Client: The target is the RRM domain of human nuclear RNA export factor 5: WFKVTIPYGIKYDKAWLMNSIQSNCSVPFTPVDFHYIRNRACFFVQVASAASALKDVSYKIYDDENQKICIFVSHFTAPY

The starting binder is a nanobody: EVQLLESGGGEVQPGGSLRLSCAASGFTLGLYRMSWYRQAPGKQREWVSTILSLGSTSYAESVKGRFTISRDNAKNTLYLQMSSLRAEDTAVYYCATIVLEPLPGERFLVKDYWGQGTLVTVKP

Folding the sequences together gives this model.
């Protein structure tokens, strides 16, 4: 499993954030256990190719304040 | 209501060309990743090509150099330009997209939208 983290993700509409990421990810992914921790948005993906593609989306999406969205991807054993 | 309608299929000789169209309604096509798939009789559906929201394109190895995906955002329409067609390209071609629908409890439903397909026949 891989953990995906978006710093300051709490400030974005959930549907907009996830569809913006999905629409710019070269590999389609199914997000698992989407949640917030403090100001971060987090979810998991199981497939390594999706995790690699998600890392490549970092700093490619602009928000409504013209700021780029940062995406971190790390290896994770399992969400539960 | 999200709808996708393919057109432009038909019969063609080997080495010929066709351009498929996929008219989208109910959403702004340029904001979503859009894909072409195909399914030959008796075979599994296979991925052909994808264009991402920011415009990056990708292709299955079997069609690289012969097929070109593109879009016209003003017409809300996806295209597949096919050239150097072969008998193996005979299939029903579908356009598709993925939308994440929010669910209660911070979850998402993955919704796939598909057109009804357009038949391409490459004569032997």
């Amino acid at each position: 499993w891989f953990k995906v983290t978006i710093p300051y993700g709490i400030k974005y509409d959930k549907a907009w954030l996830m569809n913006s990421i999905q629409s710019n990810c070269s590999v389609p992914f199914t997000p698992v256990d989407f949640h917030y921790i403090r100001n971060r948005a987090c979810f998991f993906v199981q497939v390594a190719s999706a995790a690699s593609a998600l890392k490549d989306v970092s700093y490619k999406i602009y928000d409504d304040e013209n700021q780029k969205i940062c995406i971190f991807v790390s290896h994770f054993t399992a969400p539960y | 209501e999200v709808q996708l309608l393919e057109s432009g299929g038909g019969e063609v000789q080997p080495g010929g060309s066709l351009r498929l169209s996929c008219a989208a309604s109910g959403f702004t096509l340029g904001l979503y990743r859009m894909s072409w798939y195909r399914q030959a009789p008796g075979k599994q559906r296979e991925w052909v090509s994808t264009i991402l929201s920011l415009g990056s394109t990708s292709y299955a190895e079997s069609v690289k150099g012969r097929f070109t995906i593109s879009r016209d955002n003003a017409k809300n329409t996806l295209y597949l330009q096919m050239s150097s067609l072969r008998a193996e390209d005979t299939a029903v071609y579908y356009c598709a997209t993925i939308v994440l629908e929010p669910l209660p409890g911070e979850r998402f439903l993955v919704k796939d939208y598909w057109g009804q397909g357009t038949l391409v026949t490459v004569k032997p």

Where does it sit?

Consultant: It covers the target's helical stretch from Lys14 to Asn24, the following loop out to Phe34, and Lys60. Numbering is sequential along each chain, with no antibody scheme. All structures and outcomes here are model predictions, so experiments might show something different.

Client: The first trial puts serine in place of Leu54 and leucine in place of Phe108. Leu54, in CDR2, touches target Asn24 and Lys60; Phe108, in CDR3, lies against target Lys14, Met18 and Phe34.

Consultant: The pair is a predicted loss, with no reliable pose. Both replacements remove nonpolar surface, which may matter, but their effects can't be separated. The start remains the incumbent, the best design so far, on which each trial builds and against which it is judged.

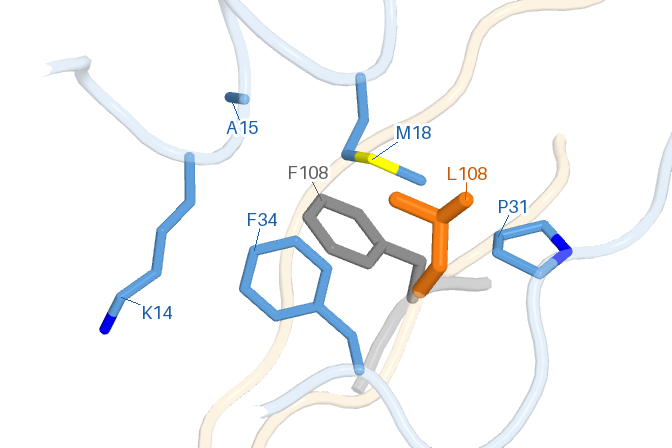
Leucine (orange) in place of Phe108 (gray), overlaid on the incumbent's pose, with target Lys14, Met18 and Phe34 (blue). Each close-up shows one of several predicted models, with close polar atoms joined by dashes; the text counts only contacts that most of the models share.

Client: What about valine in place of Arg33 with tryptophan in place of Leu100? Arg33, in CDR1, touches target Gln22, Ser23 and Pro28 and hydrogen-bonds to the backbone of Cys25 and Ser26. Leu100, in CDR3, rests on target Met18 and Pro31, its backbone bonding to Asn19.

Consultant: This is inferior by the score, and its placement is uncertain. Valine cannot make arginine's side-chain hydrogen bonds, and tryptophan may crowd the helix; either could be responsible.

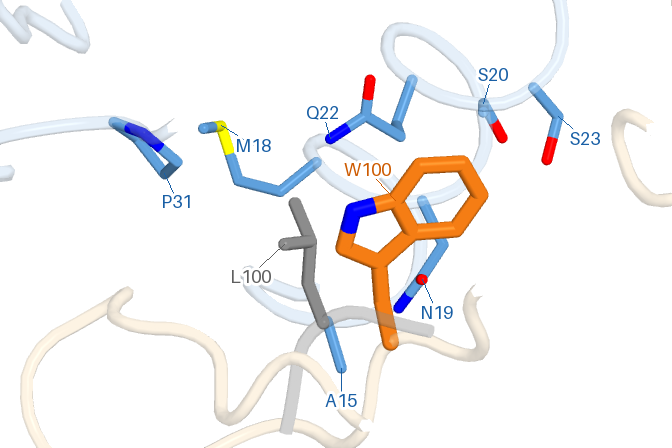
Tryptophan in place of Leu100, overlaid on the incumbent's pose, near target Met18, Asn19 and Pro31.

Client: And arginine in place of Phe108, the ring against target Lys14, Met18 and Phe34?

Consultant: It is predicted to weaken binding. No dependable pose emerges, but a positive charge probably suits neither the target's nonpolar Met18 nor its like-charged Lys14.

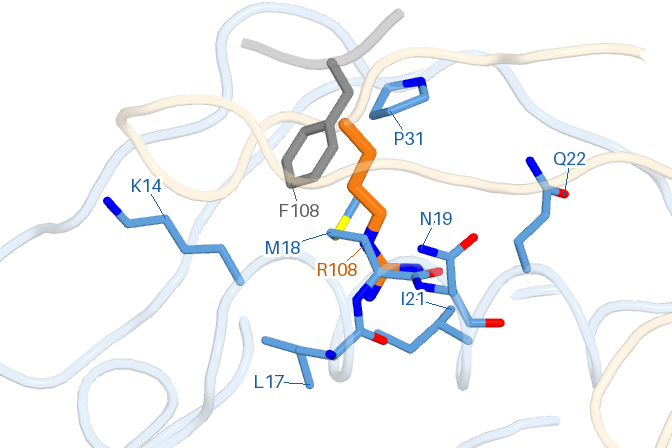
Arginine in place of Phe108, overlaid on the incumbent's pose, near target Lys14, Met18 and Gln22.

Client: Ser53, in CDR2, touches target Ser23, and their backbones share a hydrogen bond. How does glycine in place of Ser53 fare?

Consultant: It is about level by the score, so serine stays. Glycine keeps that bond and adds a backbone bond to target Asn24, while losing the packing on Ser23. The backbone seems to do most of the work here.

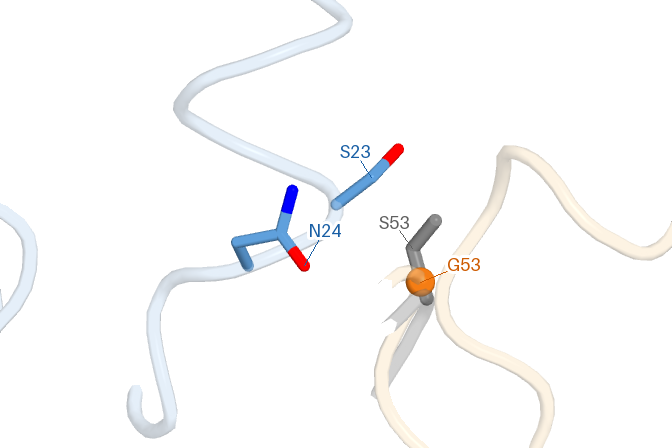
Glycine in place of Ser53, beside target Ser23 and Asn24.

Client: What of isoleucine in place of Phe108, again facing target Lys14, Met18 and Phe34?

Consultant: A predicted loss, without a trustworthy pose. Being nonpolar is apparently not enough; a broad, flat ring may span those residues as a branched chain cannot.

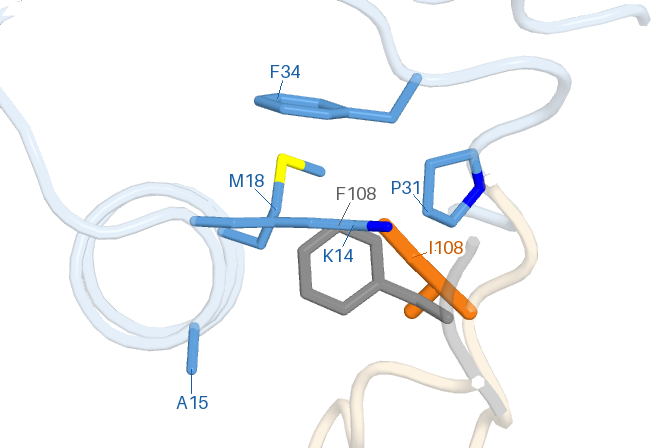
Isoleucine in place of Phe108, with target Lys14, Met18, Pro31 and Phe34.

Client: Leu52, in CDR2, lies along target Asn24, Cys25 and Ser26. What happens with threonine in place of Leu52?

Consultant: The variant is inferior by the score and cannot be placed with confidence. Threonine is shorter and more polar, so it probably covers the end of the helix less well.

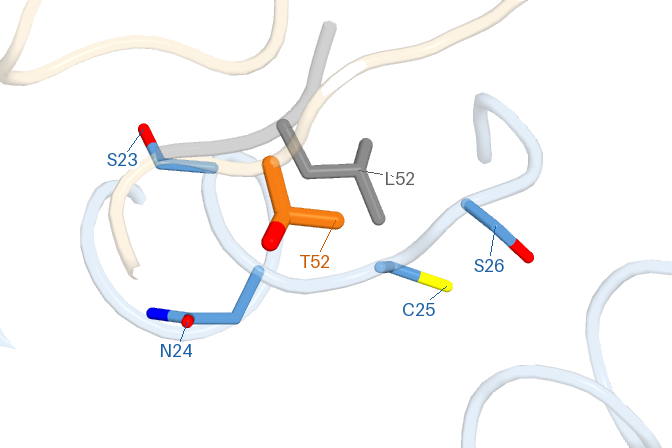
Threonine in place of Leu52, by target Asn24, Cys25 and Ser26.

Client: And glutamine in place of Tyr32, a CDR1 residue that only grazes target Asn19 and Ser23?

Consultant: That is predicted to weaken binding, and the pose is unresolved. Such light contacts don't explain the result, though the ring might support the binder's own loops.

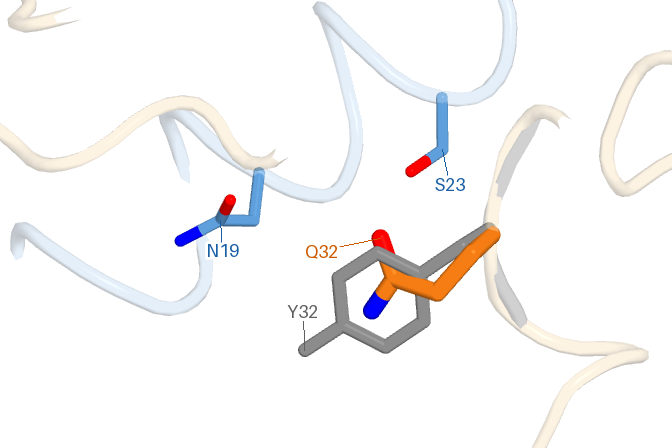
Glutamine in place of Tyr32, overlaid on the incumbent's pose, near target Asn19 and Ser23.

Client: Glu106, in CDR3, touches target Lys14 and Phe34 and forms a salt bridge with that lysine. What does asparagine in place of Glu106 do?

Consultant: It brings a large predicted gain and becomes the incumbent. The salt bridge goes, while Asn106 settles against target Asp33 and Phe34, with a backbone-to-backbone hydrogen bond to Phe34. A short, neutral side chain may fit more comfortably near the acidic Asp33, and exposed salt bridges often contribute little.

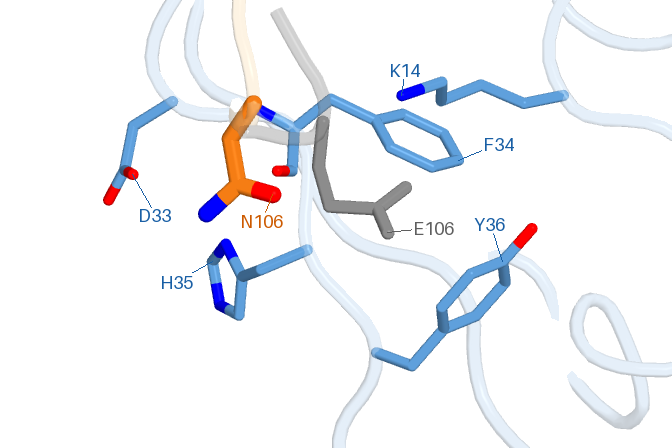
Asparagine in place of Glu106, with target Lys14, Asp33 and Phe34.

Client: Next is leucine in place of Pro102, a CDR3 residue touching target Ala15.

Consultant: This is far superior by the score and is carried forward. Leu102 leans on target Lys14. Binder Asn106 now touches and hydrogen-bonds to that lysine, giving up its backbone bond to target Phe34. Removing proline may let the loop rearrange, while leucine can cover the lysine's hydrocarbon stem.

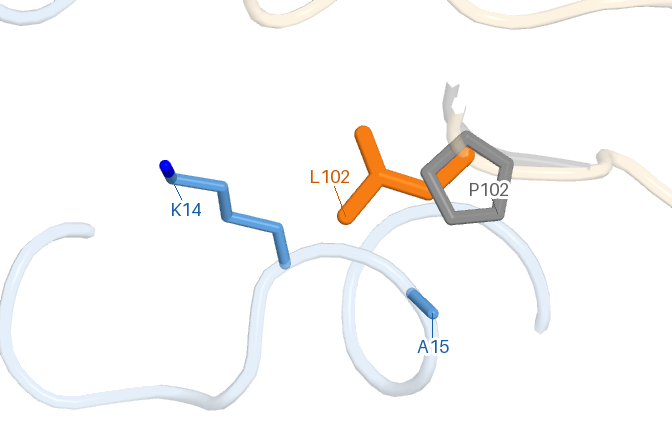
Leucine in place of Pro102, beside target Lys14 and Ala15.

Client: Leu31, in CDR1, bonds to target Ser23 through its backbone. What about asparagine in place of Leu31?

Consultant: Predicted binding is essentially unchanged, and the incumbent stands. The backbone bond persists, though binder Arg33 loses its bond to target Ser26. A contact made by the main chain can plausibly tolerate a different side chain.

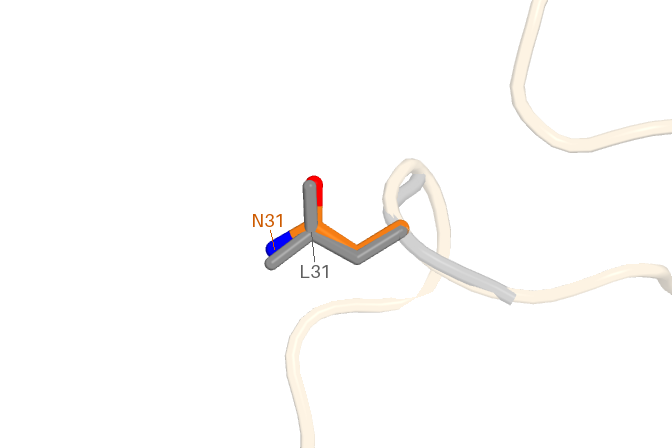
Asparagine in place of Leu31, with no target residue near enough to draw.

Client: And glutamine in place of Leu100? The leucine now touches target Met18, Gln22 and Pro31, with its backbone bond to Asn19.

Consultant: The predicted loss is large, and no reliable pose remains. A polar amide is probably a poor partner for the nonpolar methionine and proline.

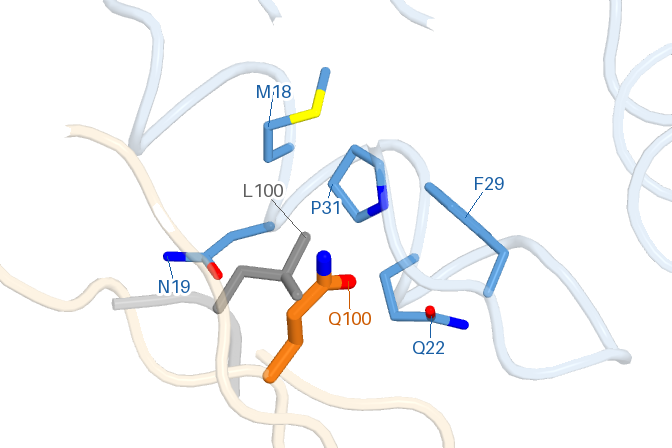
Glutamine in place of Leu100, among target Met18, Asn19, Gln22 and Pro31.

Client: This trial has isoleucine in place of Val99 and tyrosine in place of Asp112, both in CDR3. Val99 brushes target Asn19, and Asp112 has no lasting target contact.

Consultant: Together they are predicted to strengthen binding, and both join the incumbent. Ile99 still only brushes target Asn19, and Tyr112 just reaches target Pro28. Binder Leu100 gains packing on target Asn19, while binder Arg33 loses its bond to target Ser26. These small shifts don't clearly explain the gain, and neither replacement can be credited alone.

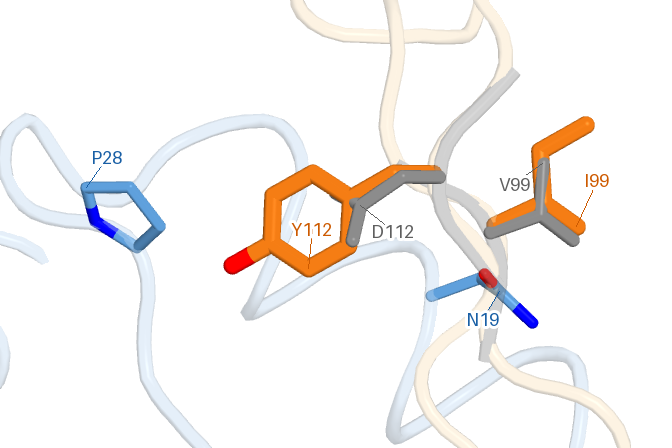
Isoleucine in place of Val99 and tyrosine in place of Asp112, with target Asn19 and Pro28.

Client: What about asparagine in place of Leu100, which now rests against target Met18, Asn19, Gln22 and Pro31?

Consultant: It is inferior by the score. Asn100 keeps the backbone bond to target Asn19 and adds hydrogen bonds to Gln22 and the backbone of Met18, but no longer packs against Asn19 or Pro31. As with glutamine, an amide seems unable to make up for leucine's nonpolar fit.

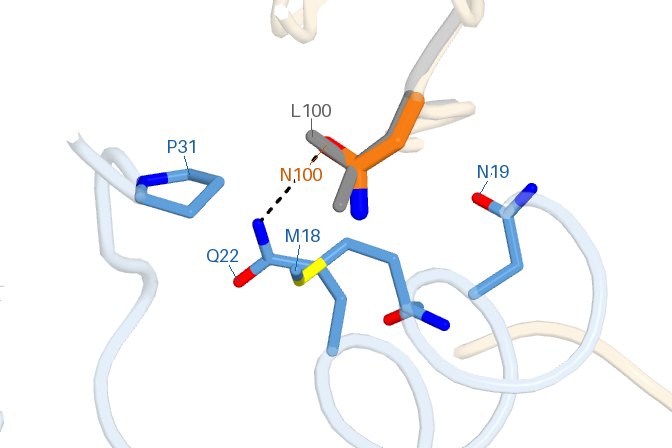
Asparagine in place of Leu100, among target Met18, Asn19, Gln22 and Pro31.

Client: Then tyrosine in place of Leu31 with asparagine in place of Ser53? Both old residues make backbone bonds to target Ser23, which the binder's serine also lies against.

Consultant: The result is a predicted loss. Both backbone bonds survive, Asn53 adds packing and a hydrogen bond with target Asn24, and binder Arg33 regains its bond to target Ser26. The contacts don't account for this outcome.

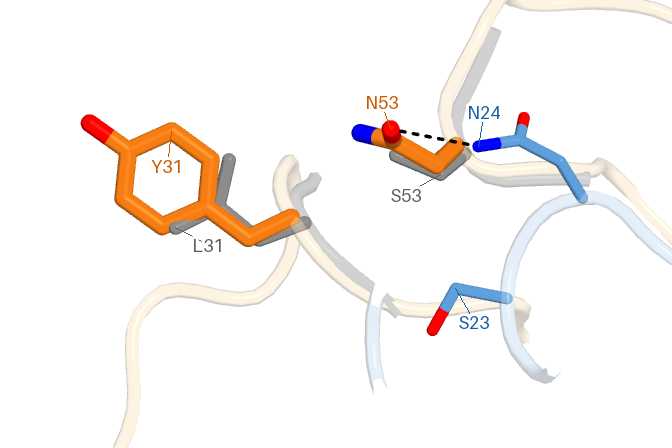
Asparagine in place of Ser53 and tyrosine in place of Leu31, with target Ser23 and Asn24.

Client: Binder Asn106 touches target Lys14 and Phe34 and hydrogen-bonds to the former. How does lysine in place of Asn106 compare?

Consultant: It is predicted to weaken binding. Lys106 only skims target Phe34 and has no contact with Lys14, perhaps because like charges repel. With glutamate also behind asparagine, this position appears to prefer something short and neutral.

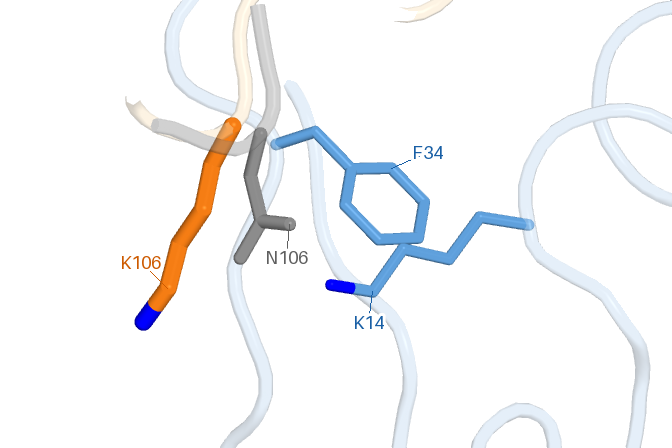
Lysine in place of Asn106, near target Lys14 and Phe34.

Client: In CDR3, Ile98 touches target Gln22 and Pro28, and Val110 touches target Thr30. What of phenylalanine in place of Ile98 with tryptophan in place of Val110?

Consultant: That pair is far inferior by the score. Trp110 reaches target Gln22 and Phe29 and hydrogen-bonds to Thr30, but Phe98 holds no stable contact. Binder Arg33, Leu52 and Leu100 lose their packing on target Ser23, Asn24 and Asn19, respectively. One or both rings may wedge the binder away from the helix.

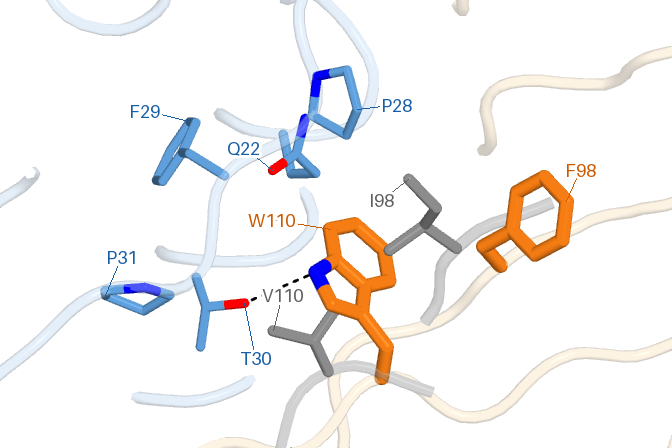
Tryptophan in place of Val110 and phenylalanine in place of Ile98, with target Gln22, Pro28, Phe29 and Thr30.

Client: And isoleucine in place of Leu31 with threonine in place of Leu102? Leu31 has its backbone bond to target Ser23, and Leu102 leans on target Lys14.

Consultant: They give a large predicted loss. Ile31 keeps the bond and Thr102 touches target Lys14 and Ala15, but binder Leu100 loses contact with target Pro31. Threonine may shift CDR3, though this trial can't rule out a cost from isoleucine.

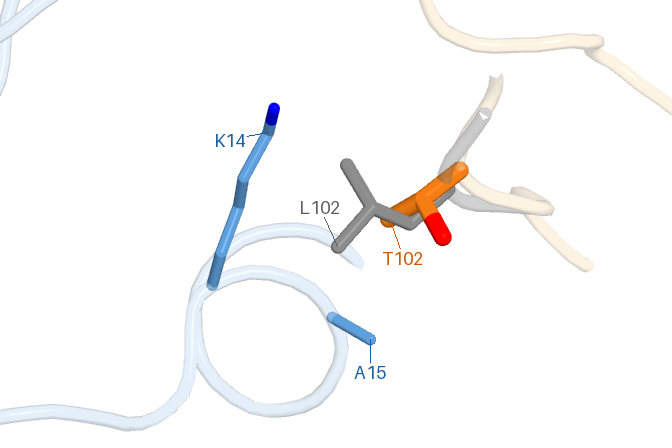
Threonine in place of Leu102, beside target Lys14 and Ala15.

Client: Which design ranks highest overall?

Consultant: The one with isoleucine in place of Val99, leucine in place of Pro102, asparagine in place of Glu106 and tyrosine in place of Asp112. It is far superior to the start by the score, and its interface is confidently predicted.

Its sequence is: EVQLLESGGGEVQPGGSLRLSCAASGFTLGLYRMSWYRQAPGKQREWVSTILSLGSTSYAESVKGRFTISRDNAKNTLYLQMSSLRAEDTAVYYCATIILELLPGNRFLVKYYWGQGTLVTVKP

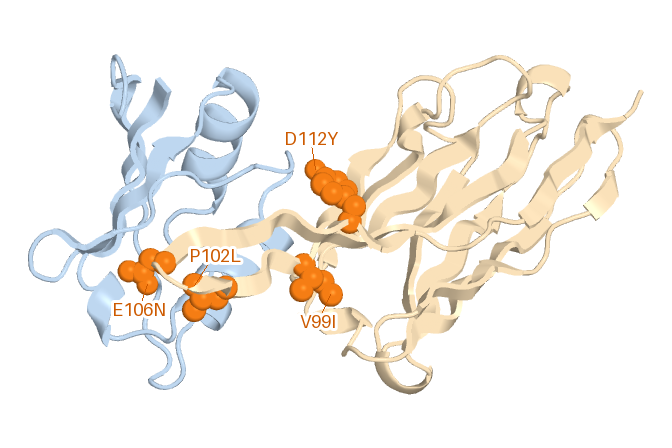
The whole final complex, with the target pale blue, the binder pale orange and side chains that differ from the start as orange spheres.

Client: So what does this target want from a binder?

Consultant: The predictions favor nonpolar CDR3 side chains over target Met18, Pro31 and Phe34, with leucine at binder position 100 and phenylalanine at 108. Around target Lys14, they favor leucine at 102 and a short, neutral asparagine at 106. Binder Ile99 and Tyr112 are supported only as a pair.

Toward the end of the helix, they favor keeping binder Tyr32 and Leu52. Binder Arg33, Leu54, Ile98 and Val110 also carry the interface, though none is varied alone. Binder positions 31 and 53 supply backbone bonds and tolerate some replacements.

The predictions argue against amides at 100, a charge at 106, arginine or isoleucine at 108, and large rings at 98 and 110 together. They also give no reason to trade a well-fitting nonpolar side chain for extra hydrogen bonds.